Nanobody design against an EthD domain-containing protein

The target was an EthD domain-containing protein from Aspergillaceae.

Target sequence: MPFKLLLFVSRLPHISPEAFKSQYEEHITLVKRLAGDTFPLLHKRTYLARTTVDIPPEGATSRNANTPATVLMGQQSDYDYDVIAEITFADQEGFAAFRQKVSAPDAPEAAAELHAHEAKFMDAEKFGIVVVGDVLETKR

Starting nanobody, numbered sequentially along the chain: EVQLVESGGGLVQAGESLRLSCAASGSIRSFYDIGWYRQPPGKQREGVAAIGLWGYPTYAESVKGRFAISKANAKNTVYLQMNSLRPEDTAVYYCKVVKGTKDYWGQGTQVTVSS

A model of the two together, with the target as the first chain:
Amino acid sequence: MPFKLLLFVSRLPHISPEAFKSQYEEHITLVKRLAGDTFPLLHKRTYLARTTVDIPPEGATSRNANTPATVLMGQQSDYDYDVIAEITFADQEGFAAFRQKVSAPDAPEAAAELHAHEAKFMDAEKFGIVVVGDVLETKR
Amino acid sequence: EVQLVESGGGLVQAGESLRLSCAASGSIRSFYDIGWYRQPPGKQREGVAAIGLWGYPTYAESVKGRFAISKANAKNTVYLQMNSLRPEDTAVYYCKVVKGTKDYWGQGTQVTVSS
């Protein structure tokens, strides 16, 4: 049974969405190097579309006052994160093996290297992670 | 800057339980790693348990099934529940947090388990 996670990641307030994307893509390369063969089967990043505006739209948060999401329905504040990462392991044991490779207390140096990079681009106060239930697809 | 204060240590008999607390001077939501380390008499400090970015705890092999780490974000406090204590668990227990690139350590709390 695949074990899947969604990560909701927001950029630090003073970096651009473009700089964030560049840093996060580089971060995945670092994670892959440190995790080795425990790296997830899939790491999919879905970035929100943002534009640059002079006048903040209604409901914009301070972080995204001039970089609103393109919201078709809902509030700007509902879409303050920059990326959703979908991460897939073969099972919970695969996820545990990954954590052993990249987390303290088993891997303190890897954890430190990852944290040092995350501090350059990611807002830890806005970080979210949730377990995915069923994934169902319909294709044309 | 983060200040950490451990409490809950003491003298107990083998097989009993203790719960350690670590109170932080600021929000613990933004910490990338929060964990417990211990230094047994005459030995080097060793990792016991941690909760990192992934939200799931990790444990040293010697404590799996007996110890449980948890955090209460609203209280800015991390706990270590220690069950089925053994004499070899005798140590000074320290909490550690990582915020950004810096490590912060508490001053420690003594746990002594008599046979």

Nothing was measured in a lab; all structures and outcomes here were computed predictions.

1. Leu53Val, Trp54Tyr and Thr58Ile, all in the nanobody's CDR2, made predicted binding weaker than that of the starting design. Trp54 had sat in a largely hydrophobic pocket formed by target Leu5, Leu7, Ile87, Phe95, Phe98, Arg99 and Ile129. Leu53 had rested on target Phe127, and Thr58 had hydrogen-bonded to the backbone of target Ala104. The mutant could not be placed reliably on the target, so poorer filling of the pocket was only one possible cause.

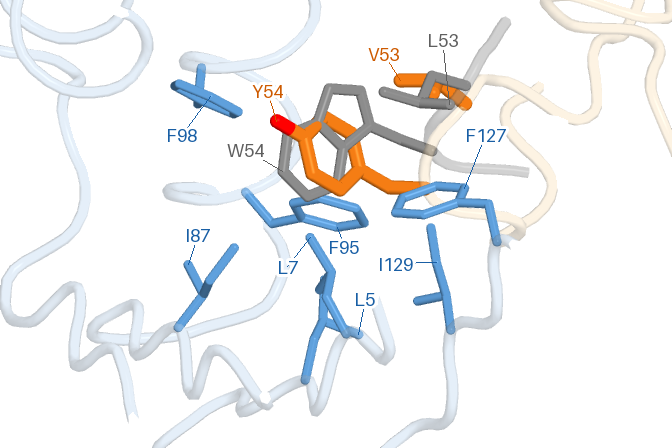
Trp54Tyr and Leu53Val, with old side chains in gray, new ones in orange and target residues, including Phe95, Phe98 and Phe127, in blue. Each close-up shows one of several predicted models, with close polar atoms joined by dashes; only those that persist from model to model count as bonds in the text.

2. With Ser27Gly in CDR1 and Tyr56Asn in CDR2, the nanobody was predicted to bind more weakly. Ser27 had only grazed target Glu125, whereas Tyr56 had lain against target Phe95 and Arg99. A short, polar asparagine would probably cover that surface poorly, although no dependable model of the complex emerged to check this.

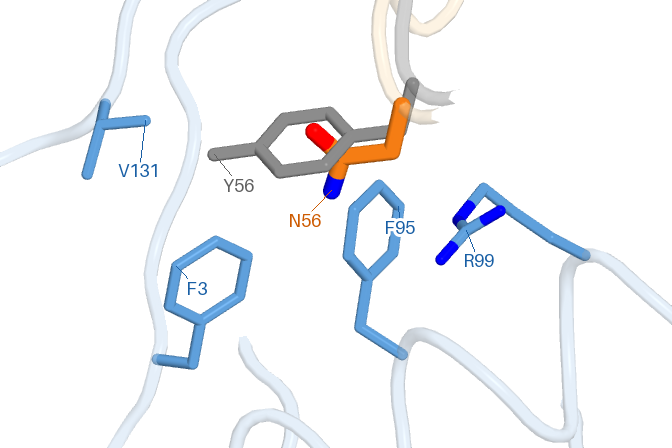
Tyr56Asn beside target Phe3, Phe95, Arg99 and Val131.

3. Pairing Tyr32Leu in CDR1 with Thr101Ile in CDR3 weakened predicted binding. Tyr32 had contacted target His115, Glu118 and Ala124, where a helix gave way to a loop, and Thr101 had touched target Ala116. The mutant's position on the target was uncertain, and the effects of the two replacements could not be separated.

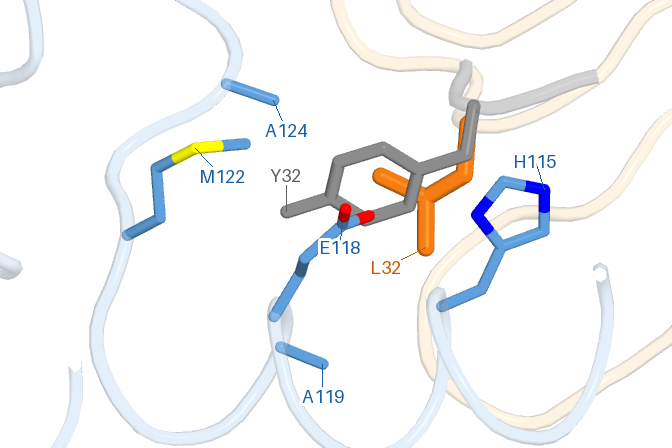
Tyr32Leu, overlaid on the earlier design's pose, near target His115, Glu118 and Ala124.

4. Tyr56His with Thr58Ser gave weaker predicted binding. Histidine offered a smaller, more polar ring at the position facing target Phe95 and Arg99, while serine kept threonine's hydroxyl but lacked its methyl group. The loss of nonpolar surface may have mattered, but the modelled complex was too uncertain to say.

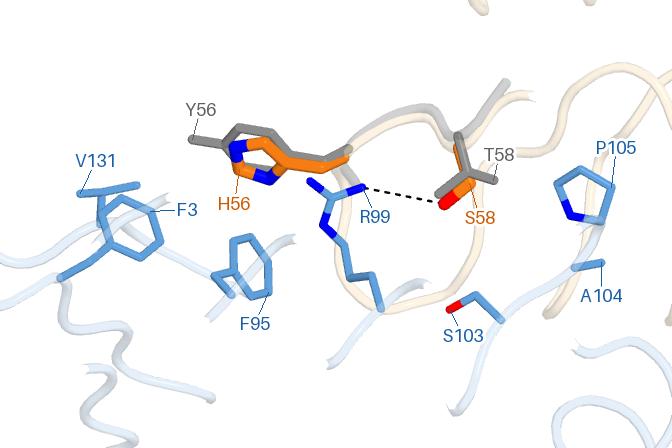
Tyr56His and Thr58Ser with target Phe95, Arg99, Ser103 and Ala104.

5. The mutant carrying Tyr32Asn and Trp54Glu was predicted to bind more weakly, and it had no well-defined binding mode. Both replacements removed aromatic rings from the interface. Glutamate looked especially ill suited to the pocket around target Leu5, Leu7 and Ile129, since burying a charge among nonpolar groups is costly, though it was not tested alone.

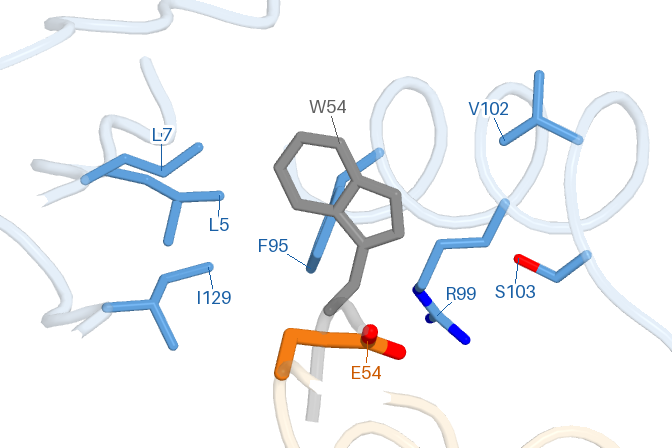
Trp54Glu, superimposed on the earlier design's pose, among target Leu5, Leu7, Phe95 and Arg99.

6. Ser27His, Ser30Lys and Leu53Trp together made predicted binding weaker. Ser30 had hydrogen-bonded to target Glu125, and Leu53 had leaned on target Phe127. Lysine could in principle have paired with the glutamate, while tryptophan may have been too bulky for its site. Without a trustworthy placement, neither idea could be checked.

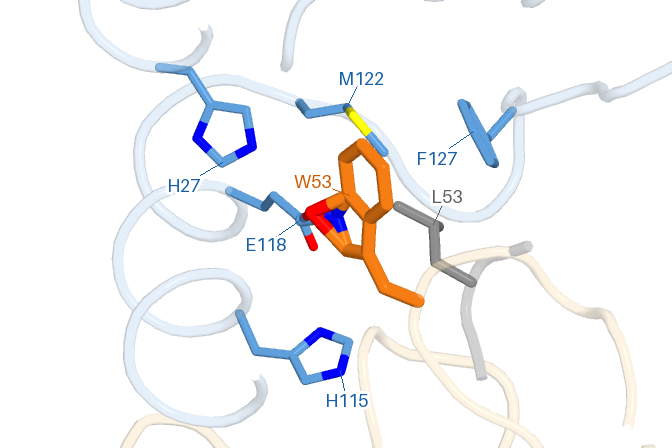
Leu53Trp near target His115, Glu118, Met122 and Phe127.

7. Trp54Tyr on its own weakened predicted binding, leaving the starting nanobody as the best design so far. This single replacement was enough to make the bound position uncertain. An aromatic ring alone was apparently insufficient, and the pocket between the target's strands and helix probably needed the larger indole of tryptophan.

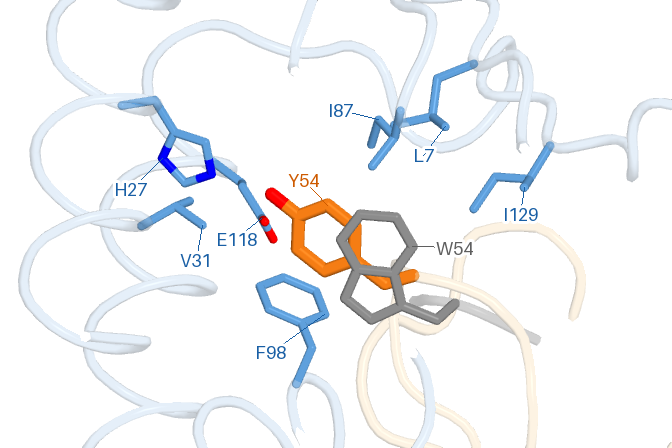
Trp54Tyr with target Leu7, Ile87, Phe98 and Ile129.

8. With Tyr56Leu alone, the nanobody was predicted to bind much more tightly, and it became the best design so far. Leucine met target Phe95 and Arg99, as tyrosine had. Nearby, binder Thr58 gained contact with target Ser103 and a hydrogen bond to its backbone, and the backbone of binder Tyr59 bonded to target Gln100. Binder Arg29 lost its hydrogen bonds to the backbone of target Glu125 and Phe127. The smaller hydrophobic side chain may have let CDR2 settle better against the helix.

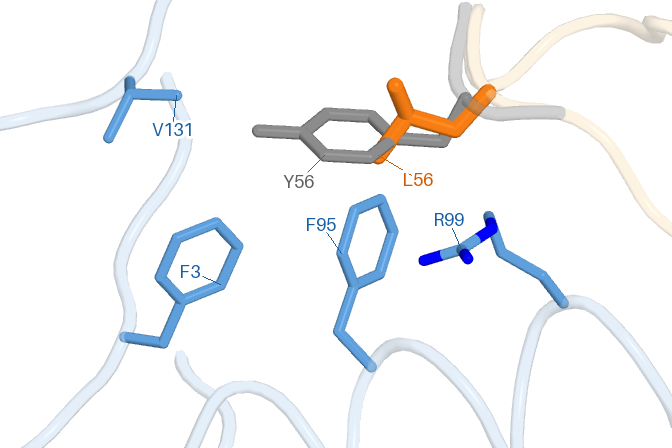
Tyr56Leu beside target Phe3, Phe95, Arg99 and Val131.

9. Adding Tyr32Leu and Ile34Val to that design made predicted binding much weaker. Tyr32 had reached target His115, Glu118, Met122 and Ala124, but leucine kept only His115. The new hydrogen bonds to target Ser103 and Gln100 also disappeared, as CDR2 formed other contacts with target Arg99 and Ala104. Binder position 34 made no consistent target contact before or after, so any effect of valine was probably indirect, perhaps through the support of CDR1.

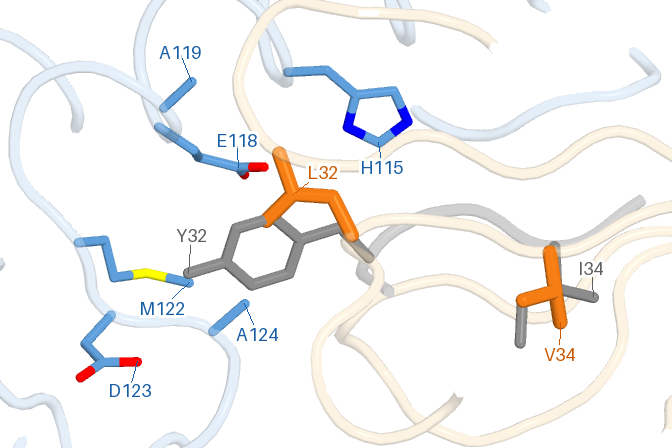
Tyr32Leu and Ile34Val with target His115, Glu118, Met122 and Ala124.

10. Tyr32Leu combined with Thr101Asp strengthened predicted binding, and both were carried forward alongside Leu56. Leu32 retained tyrosine's contacts with target His115, Glu118 and Ala124, and traded Met122 for Ala119. Binder residue 101 only brushed target Ala119 in either form, so its contacts did not explain the gain. Since Tyr32Leu had also appeared in mutants 3 and 9, it could not be credited independently of its partners.

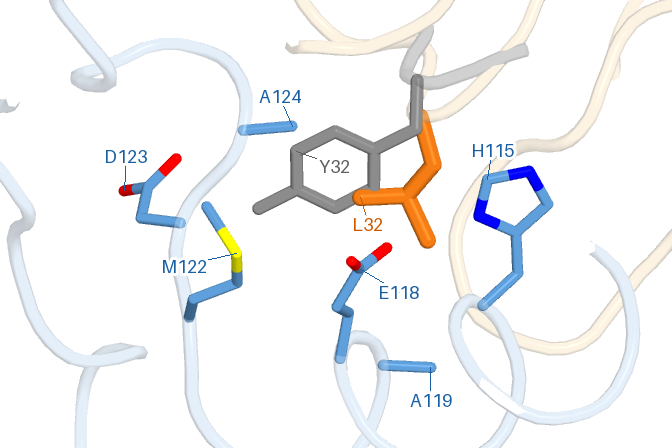
Tyr32Leu beside target His115, Glu118, Ala119 and Ala124.

11. After Leu32Glu, Leu53Pro and Leu56Tyr, predicted binding was much weaker than for the best design so far. No reliable complex was obtained, but each replacement had a plausible cost. Glutamate brought a negative charge to a site beside target Glu118, proline constrained CDR2 and removed the leucine lying on target Met122 and Phe127, and tyrosine undid the change from mutant 8.

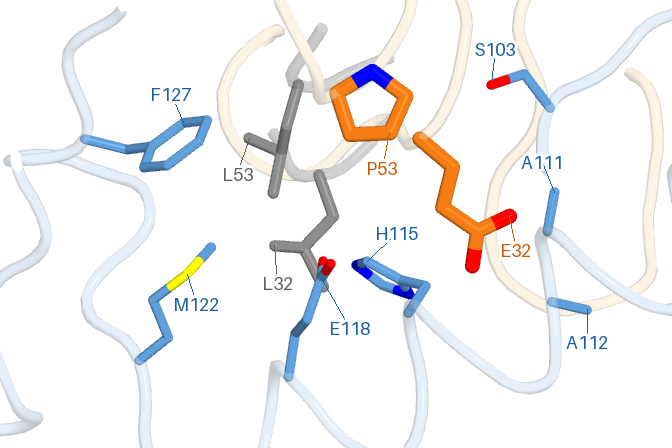
Leu32Glu and Leu53Pro with target His115, Glu118, Met122 and Phe127.

12. The combination of Leu32Arg, Leu53Phe and Pro57Ser was predicted to bind much more weakly, with no clear placement on the target. Both leucines had sat directly at the interface, where larger side chains may not have fitted. Pro57 had made only marginal contact with target Arg99, but its rigid ring could have helped to shape CDR2.

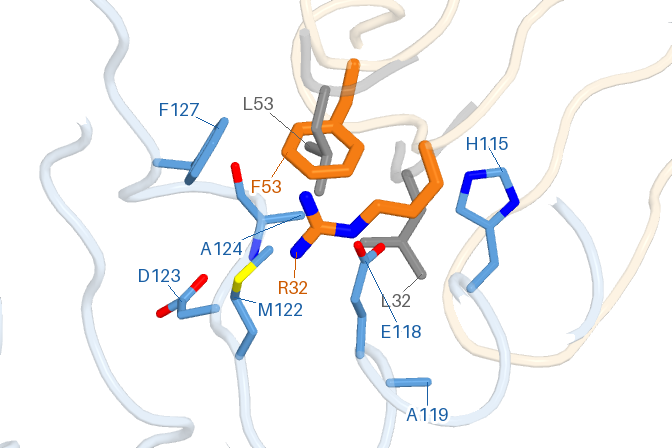
Leu32Arg and Leu53Phe near target His115, Glu118, Met122 and Phe127.

13. Ser30Met, Leu53Phe and Gly100Val produced much weaker predicted binding and left the binding mode unresolved. Ser30 had lain at the fringe near target Ala124 and Glu125, and Gly100 near target Ala119. The phenylalanine shared with mutant 12 suggested crowding at target Met122 and Phe127, although losing a flexible glycine from CDR3 was another candidate.

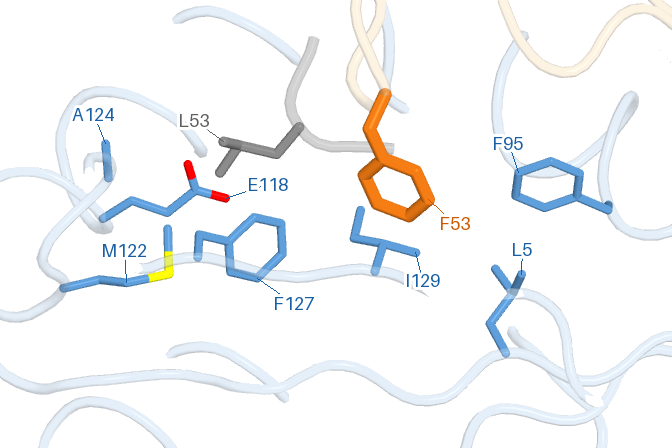
Leu53Phe among target Phe95, Met122, Phe127 and Ile129.

14. With Ala50Met and Asp101Ile, the nanobody was predicted to bind more weakly. Methionine in CDR2 pressed against target Ser103 and Pro105, which alanine had scarcely reached, and binder Asp33 gained a hydrogen bond to target His115. Binder residue 101 stayed peripheral. These added contacts did not account for the loss. A hydrophobic side chain at 101 may have been unfavorable, as mutant 3 also hinted.

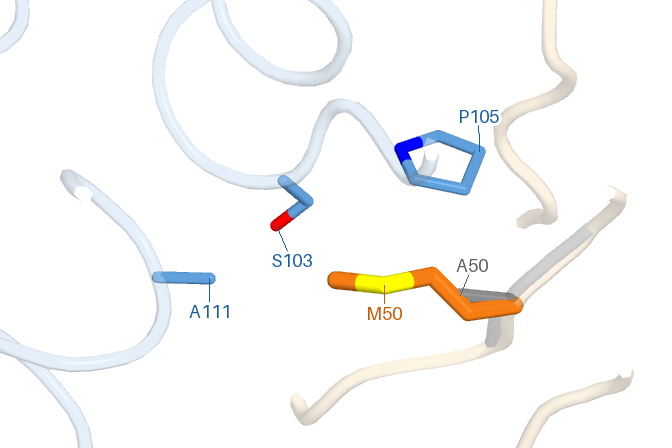
Ala50Met beside target Ser103, Pro105 and Ala111.

15. Thr58Tyr plus Tyr59Leu made predicted binding much weaker. Thr58 had nestled against target Arg99 and Ser103, bonding to the latter's backbone, while Tyr59 had used its own backbone to bond to target Gln100. A large ring at 58 could have pushed this stretch off the helix, but the mutant's position was too uncertain to confirm that.

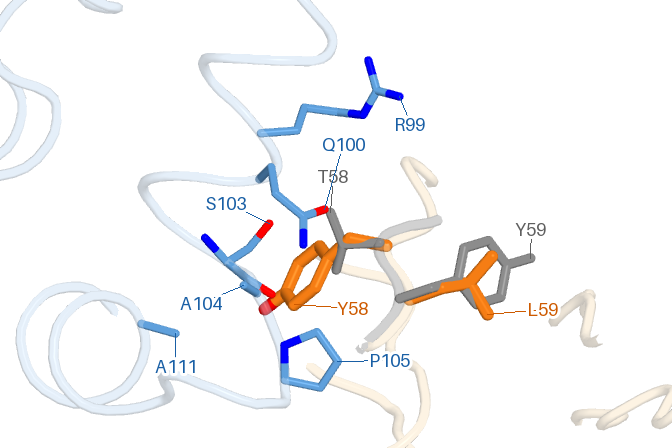
Tyr58 and Leu59 from Thr58Tyr and Tyr59Leu, laid over the earlier design's pose, with target Arg99, Gln100 and Ser103.

16. The mutant with Ile28Leu, Asp33Glu and Thr58Val was predicted to bind more tightly, and all three replacements joined the best design so far. Glu33 in CDR1 kept aspartate's contact with target His115 and added a hydrogen bond, plausibly through its longer reach. Valine, shaped like threonine but nonpolar, gave up the hydrogen bond to target Ser103 while touching target Arg99, Ser103 and now Pro105. Binder Arg29 regained its bond to the backbone of target Phe127. Binder residue 28 had no persistent target contact in either form, and no replacement could be credited individually.

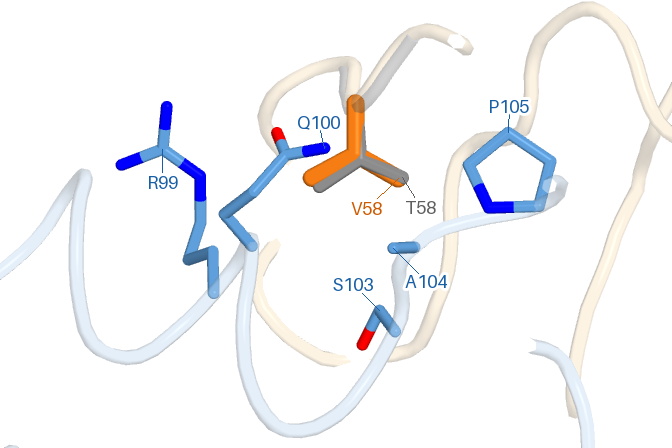
Thr58Val beside target Arg99, Ser103 and Pro105.

17. Leu32His alone made predicted binding much weaker. Histidine still touched target Glu118 and Ala124 but lost leucine's contact with target His115. Binder Glu33 also lost its hydrogen bond to His115, and binder Leu53 came away from target Met122. New contacts elsewhere, with target Ala96, Ala124 and Glu125, did not compensate. The polar ring apparently disturbed the way CDR1 held target His115.

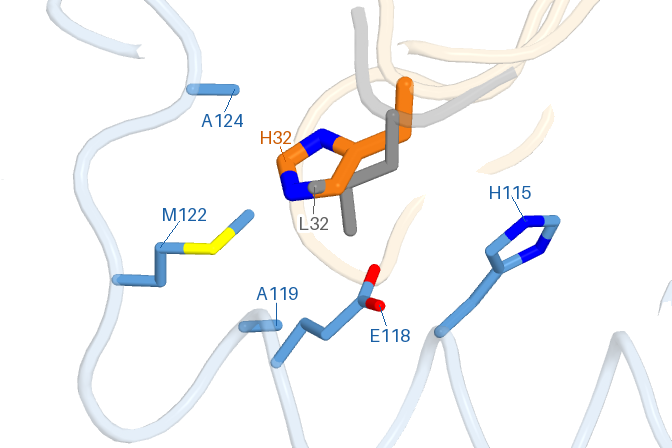
Leu32His with target His115, Glu118, Met122 and Ala124.

18. Arg29Asn together with Leu56Phe weakened predicted binding. Arg29 in CDR1 had lain along target Glu125 and hydrogen-bonded to the backbone of Glu125 and Phe127, whereas the shorter asparagine only skimmed that loop. Phe56 touched target Phe95 and Arg99 just as leucine had, and binder Ser30 gained contact with target Glu125. The lost hydrogen bonds, the return of a bulky ring at 56, or both could have been responsible.

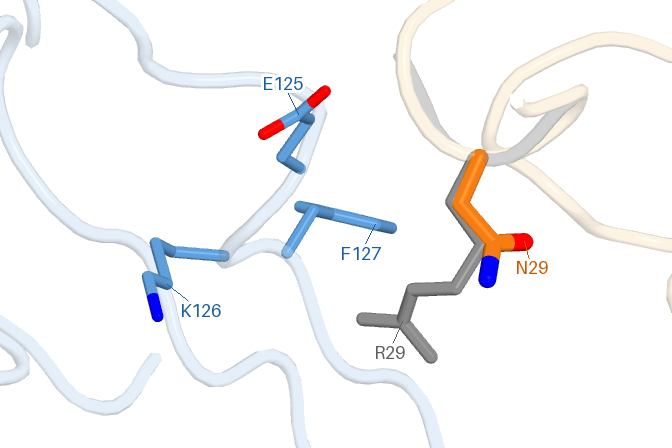
Arg29Asn near target Glu125, Lys126 and Phe127.

The best design overall was mutant 16, which carried Ile28Leu, Tyr32Leu, Asp33Glu, Tyr56Leu, Thr58Val and Thr101Asp. It was predicted to bind much more tightly than the starting nanobody, and its interface was modelled with confidence.

Final sequence: EVQLVESGGGLVQAGESLRLSCAASGSLRSFLEIGWYRQPPGKQREGVAAIGLWGLPVYAESVKGRFAISKANAKNTVYLQMNSLRPEDTAVYYCKVVKGDKDYWGQGTQVTVSS

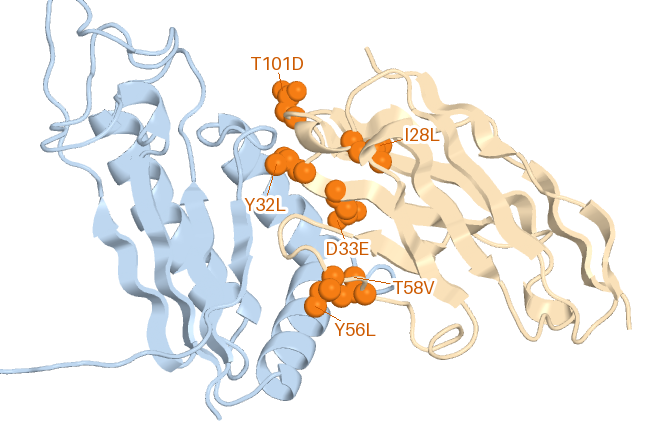
The whole final complex, with the target in pale blue, the binder in pale orange and side chains that differ from the start as orange spheres.

Against this target, the predictions favored a hydrophobic CDR2 with side chains of the right size. Binder Trp54 occupied the pocket around target Leu5, Leu7, Ile87, Phe95, Phe98 and Ile129, and even tyrosine could not stand in for it. Leucine at binder position 56, facing target Phe95 and Arg99, gave the only gain traced to a single replacement. The favored design also had Leu53 against target Met122 and Phe127, a compact Val58 against target Arg99, Ser103 and Pro105, and a backbone hydrogen bond from Tyr59 to target Gln100.

In CDR1, the predictions favored holding target His115 with a nonpolar Leu32 and a hydrogen-bonding Glu33, while the long Arg29 reached the target backbone at Glu125 and Phe127. Aspartate was retained at the peripheral CDR3 position 101. These preferences came mostly from combined replacements and were therefore less certain.

The clearest things to avoid in the binder were tyrosine at 54 or 56 and histidine at 32. Mutants with charged residues at 32 or 54, aromatic rings at 53 or 58, polar residues at 56, or isoleucine at 101 were also predicted to bind more weakly, though always in company with other changes.